Fitting a helical minibinder to a YwqI/YxiC family protein

A binder for this site must cover a long, largely hydrophobic surface of helices and loops while accommodating the charged and polar groups along it. The target is a YwqI/YxiC family protein from Peribacillus asahii, and the starting design is an 80-residue minibinder. None of the designs has been made or tested, and all structures and binding effects are predictions.

Target sequence: MQVSKEIKIRYDEVEKALNKVQTSTGLIQFTVPSIEGSNELNAVIKITDINKDLATLAQSYQALLLTNIKATQSSVEAMKETDEVISASIKRSQV

Starting binder: GSGSEKALEKQGKKIKKLVKKVAKINPEYAEVVKKVLLAAKEPQKLIVEIFDDVPEELVKLLDKAIDIIEDKVDDIDDDE

This is the structural model for those sequences.
């Protein structure tokens, strides 16, 4: 009966997965592109407005992701510390 | 569970639709928009793979961003 979510307490794999999420979060970057070529003035003005929204939204979204990642990392660290205390107790009782 | 997968699928369709609309205006700009929106979606996909769920606030914020941009793109498209 050991097919529960407890198998996911492999902390090294969880931390590796969280690092992947953090790396993916860091790839959310928006650099304002050059669009001044043969574009019409009205389209350039509206695209410039869209660029401002994209930049703002990318930053807000990335910050929210990082907040969630940090909260999860803290929870994992707390669980690791608990398991280390239990492991140390077991080793002391071994002969 | 199934709600998170459906939300991500729906979001992917919205991104594809938006990129097609932007491409009618400027194909090079459409690639920039596609790149940033797909990059934003990737962490959500990883979170669902790891935790079988994704925070609703992340999905809502990205959906809101797509909707705002689509509305502004529609204004450009209507001017043509």
């Amino acid at each position: 009966m050991q097919v529960s979510k407890e198998i996911k307490i492999r902390y090294d794999e969880v931390e590796k997965a969280l690092n992947k999420v953090q790396t993916s979060t860091g790839l959310i970057q928006f650099t304002v592109p050059s669009i001044e070529g043969s574009n019409e003035l009205n389209a350039v003005i509206k695209i410039t407005d869209i660029n401002k929204d994209l930049a703002t939204l990318a930053q807000s979204y990335q910050a929210l992701l990082l907040t969630n990642i940090k909260a999860t990392q803290s929870s994992v660290e707390a669980m690791k510390e608990t398991d280390e205390v239990i492991s140390a107790s077991i080793k002391r009782s071994q002969v | 569970g199934s709600g998170s997968e459906k939300a991500l699928e729906k979001q992917g369709k919205k991104i594809k639709k938006l990129v097609k609309k932007v491409a009618k205006i400027n194909p090079e700009y459409a690639e920039v928009v596609k790149k940033v929106l797909l990059a934003a979606k990737e962490p959500q996909k990883l979170i669902v793979e790891i935790f079988d769920d994704v925070p609703e606030e992340l999905v809502k914020l990205l959906d809101k961003a797509i909707d705002i941009i689509e509305d502004k793109v529609d204004d450009i498209d209507d001017d043509e």

Each round makes one or more swaps in the current lead, the best binder so far.

Round 1 combines Y29S and P43D in helix 2. Y29 lies against target P33, I35, I47 and I50 and hydrogen-bonds to N51, while binder P43 meets target S24 and L65. Predicted binding is far weaker, with no reliable pose. Lost aromatic surface and a charge beside leucine could both contribute.

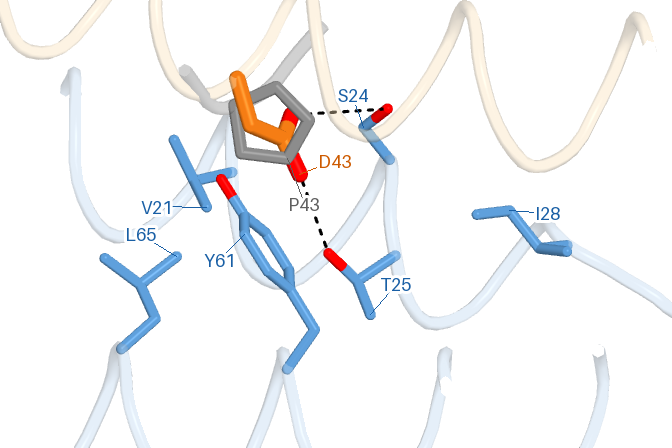
P43D near target S24 and L65, with the old side chain gray, the new one orange and target residues blue. The close-ups each come from a single predicted structure, whose polar contacts are dashed; the text counts only contacts that most of the models share.

Round 2 pairs P43G, at the same proline, with K72F in helix 3, where the lysine forms salt bridges with target D49 and D53. The pair is computed to be strongly unfavorable, leaving the pose uncertain. Glycine may loosen the helix, and phenylalanine cannot pair with acids.

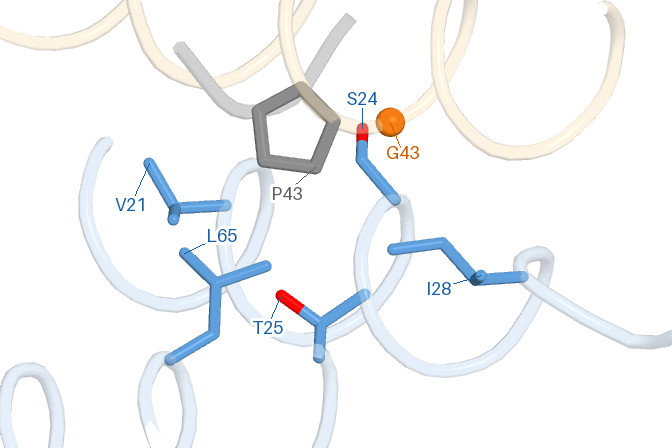
P43G near target S24 and L65.

Round 3 makes V32A in helix 2, where valine touches target loop residues F30 and P33. The design is predicted to bind better and becomes the current lead. A32 retains target P33; elsewhere, binder L62 gains target L57 and binder I69 loses target I50. A smaller side chain may let the helices settle more comfortably.

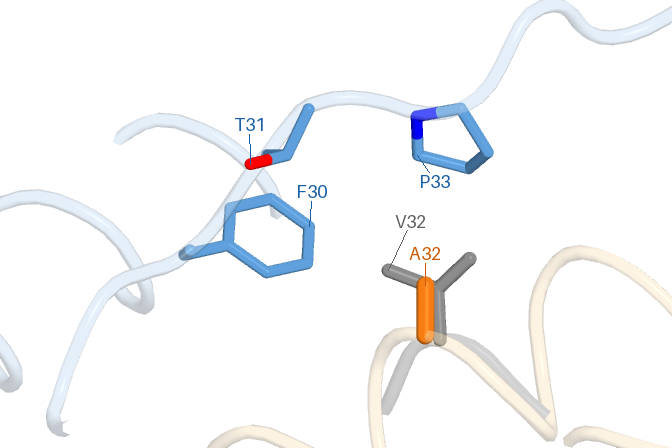
V32A beside target F30 and P33.

Round 4 introduces L46A, A65R, D75Q and D79A. L46 rests on target K20 and V21, A65 faces target L57, and both aspartates pair with target K46. The modelled interface deteriorates sharply, and no dependable placement emerges. Lost packing, crowding by arginine and lost salt bridges are all plausible causes.

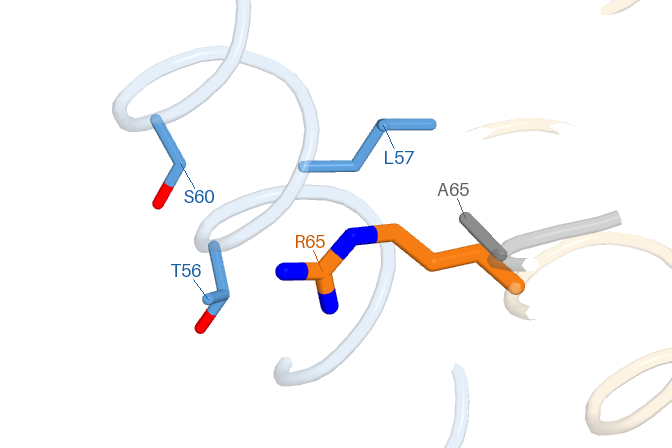
A65R near target T56, L57 and S60.

Round 5 joins Y29R, at the tyrosine bonded to target N51, with L58I in helix 3, where leucine contacts target Y61, L64 and L65. This variant is predicted to bind worse. I58 keeps those partners and adds target N68, whereas R29 retains only target P33 and I47, making arginine the likelier culprit.

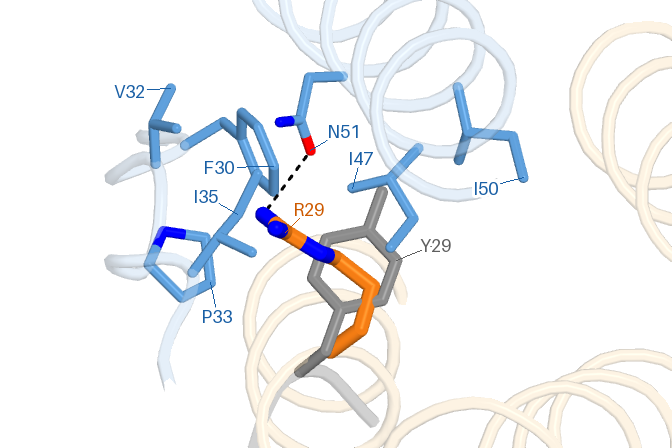
Y29R among target P33, I35, I47 and N51.

Round 6 tries Y29L, A32V, L37Q and I69L. Y29 and A32 share target P33, L37 grazes target L54 and L57, and I69 rests on target L54. Predicted binding is much weaker, without a trustworthy pose. Removing the ring and reversing round 3 may both hurt, though neither effect is isolated here.

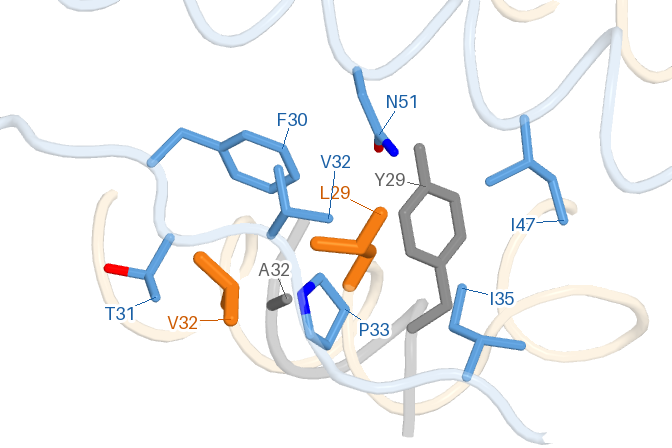
Y29L and A32V near target F30, P33 and N51.

Round 7 makes K72S alone, replacing the lysine that lies along target I50 and pairs with D49 and D53. The swap is computed to be highly unfavorable, and the binder cannot be placed with confidence. Short, neutral serine probably lacks both the reach and the charge this acidic patch needs.

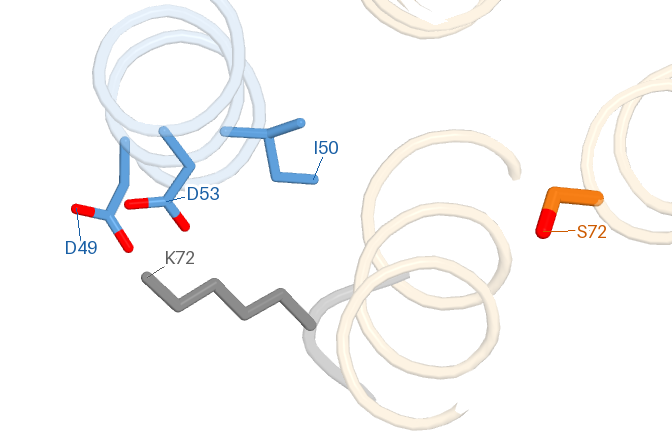
K72S beside target D49, I50 and D53.

Round 8 combines Y29F and K72Y, changing the partners of target N51 and of the acidic patch, respectively. The design is predicted to bind far more weakly, with its pose unresolved. Losing the lysine could suffice, so the value of the Y29 hydroxyl remains unclear.

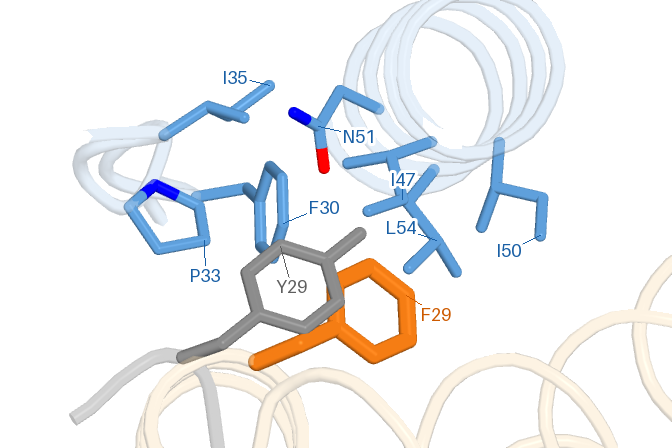
Y29F among target P33, I47 and N51.

Round 9 applies L58W and L62E to leucines that both touch target Y61, with L62 also meeting target L57. The modelled interface deteriorates greatly and has no convincing arrangement. Tryptophan may be too bulky, and glutamate is probably costly to bury.

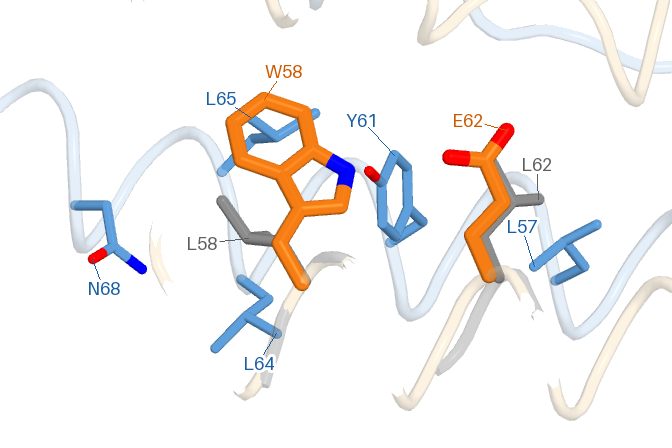
L58W and L62E near target L57, Y61 and L64.

Round 10 makes A40M in helix 2, where alanine meets target I28 and Y61. Predicted binding is about the same, and the swap is not kept. Methionine also reaches target A58, but losses elsewhere, including the salt bridge from binder D75 to target K46, may offset the added packing.

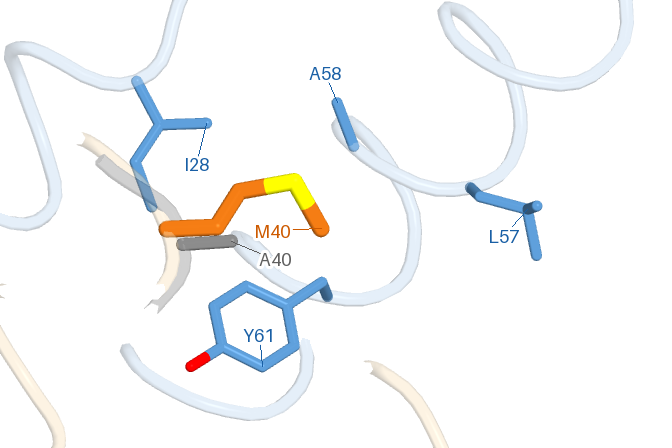
A40M among target I28, L57, A58 and Y61.

Round 11 pairs Y29W with I66L. The tyrosine sits against target P33, I35, I47 and N51, while binder I66 has no persistent target contact. The variant is predicted to bind more tightly, and both swaps enter the current lead. W29 preserves the hydrogen bond to target N51, and both it and binder I76 gain target I50. Since L66 makes no steady contact either, the larger ring, still a hydrogen-bond donor, is the likelier but unproven cause.

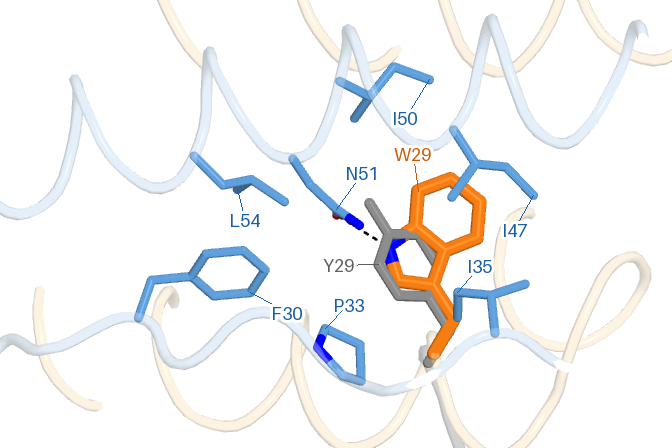
Y29W among target I35, I47, I50 and N51.

Round 12 brings V22I, A40M, V59I and I68K. V22 in helix 1 has no steady target partner, A40 meets target I28 and Y61, and V59 and I68 only brush target Y61 and D53, respectively. The modelled interface improves, and all four swaps carry forward. M40 adds target L57 and A58, K68 forms a salt bridge with target D53, and I22 and I59 make no lasting contact. Packing and charge pairing may both help, but no single swap can be credited.

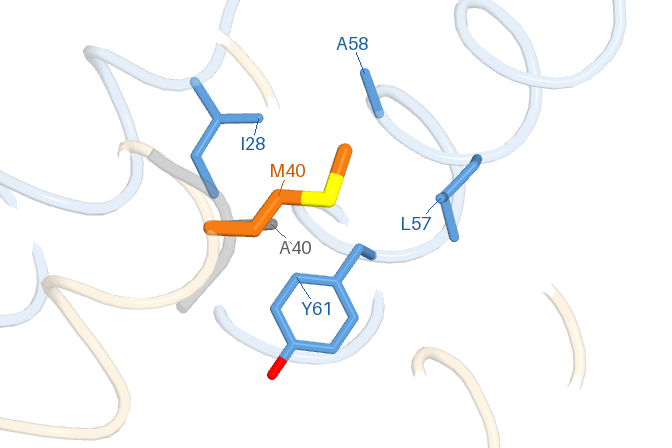
A40M beside target I28, L57, A58 and Y61.

Round 13 makes L58V, shortening the leucine against target Y61, L64 and L65. The swap is computed to be roughly neutral, and the current lead stands. Valine keeps those partners, with a backbone hydrogen bond to target Y61, suggesting that a smaller aliphatic group suffices.

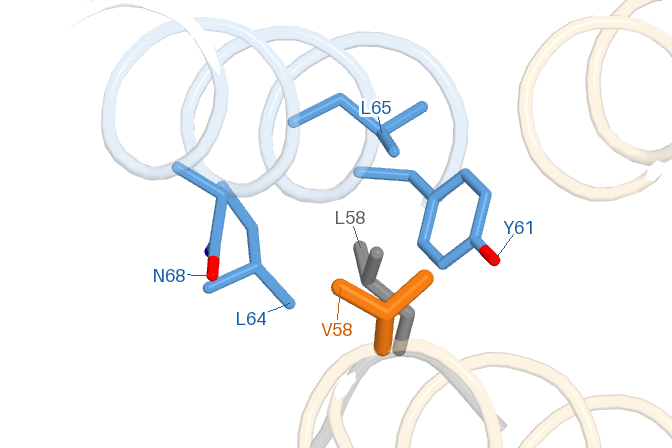
L58V near target Y61, L64 and L65.

Round 14 tries K68Y at the lysine paired with target D53. Predicted binding hardly changes, so K68 stays. Tyrosine lies against the same aspartate and hydrogen-bonds to it, perhaps compensating for the salt bridge.

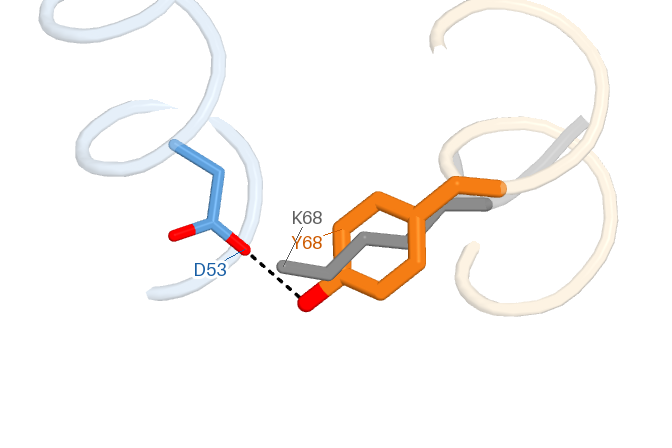
K68Y beside target D53.

Round 15 makes M40N, where methionine nestles among target I28, L57, A58 and Y61. The design is predicted to bind far worse. Asparagine keeps only target Y61, and binder W29, A32 and A39 also lose contacts. Because small alanine is tolerated here, polarity in a hydrophobic recess is a likelier problem than size.

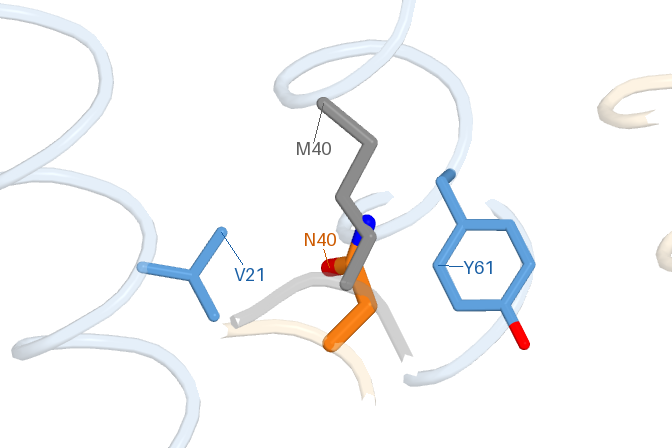
M40N near target V21 and Y61.

Round 16 introduces I25H in helix 1, where isoleucine only skims target N39 and I47. The modelled interface is about as good as before, and the swap is not adopted. Histidine makes no steady target contact, so this peripheral position probably contributes little.

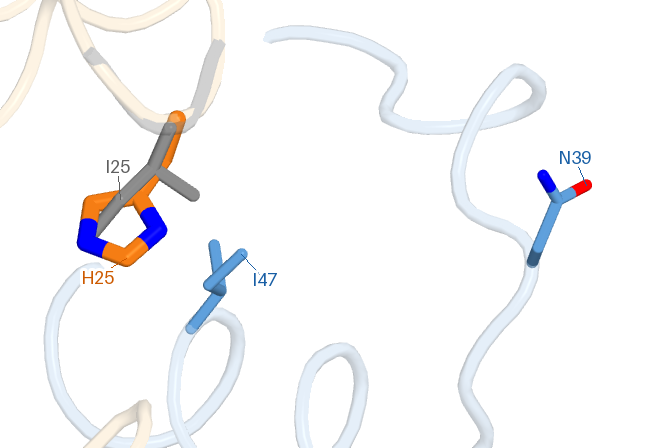
I25H near target N39 and I47.

Round 17 makes V36L in helix 2, where valine leans on target F30. Predicted binding is essentially unchanged, and the current lead remains. Leucine also reaches target L54 and A58, but binder M40 loses its contact with that alanine, suggesting that packing is partly just redistributed.

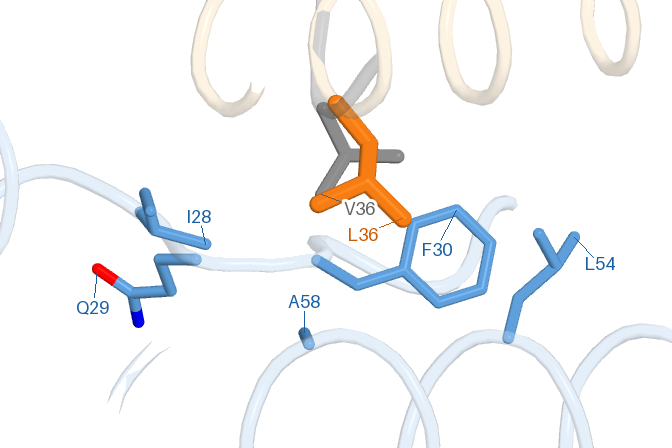
V36L among target F30, L54 and A58.

Round 18 combines Q44L, F51L, K72V and D79L. Q44 hydrogen-bonds to target Y61, F51 covers target L18 and T72, K72 pairs with the target's acidic patch, and D79 with target K46. The set is computed to be very unfavorable. The binder shifts, and although each new side chain touches the target, that hydrogen bond, those salt bridges and the contact from position 51 to target L18 disappear. Hydrophobic contact apparently cannot replace them.

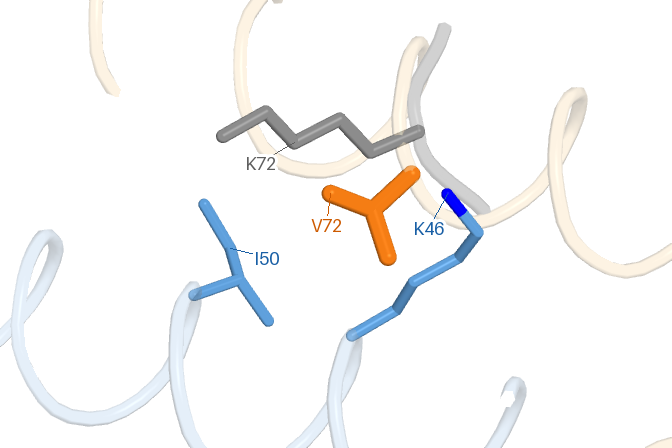
K72V near target K46 and I50.

The best design overall is that of round 12, carrying V22I, Y29W, V32A, A40M, V59I, I66L and I68K. It is predicted to bind far better than the start, with a confidently modelled interface.

Final binder: GSGSEKALEKQGKKIKKLVKKIAKINPEWAEAVKKVLLAMKEPQKLIVEIFDDVPEELIKLLDKALDKIEDKVDDIDDDE

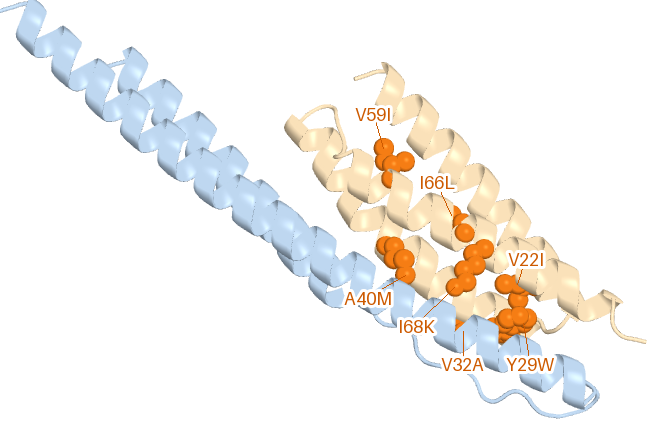
The final complex, with the target pale blue, the binder pale orange and side chains that differ from the start as orange spheres.

The predictions favor a binder whose helices 2 and 3 present a hydrophobic face edged with complementary charges. On helix 2, they favor a large aromatic hydrogen-bond donor at position 29 for target I47, I50 and N51, a small residue at 32 against target P33, and methionine or alanine at 40 near target I28 and Y61. On helix 3, leucine or valine at 58 suits the surface around target Y61. Lysine at 72, facing target D49 and D53, is the clearest charge preference, while position 68 accepts lysine or tyrosine.

The changes most clearly disfavored are removing K72 and placing polar asparagine at 40. Binder P43, Q44, L46, F51, L62, A65 and the aspartates facing target K46 also seem worth preserving, and new charges on the hydrophobic face worth avoiding, although that evidence comes only from combined swaps.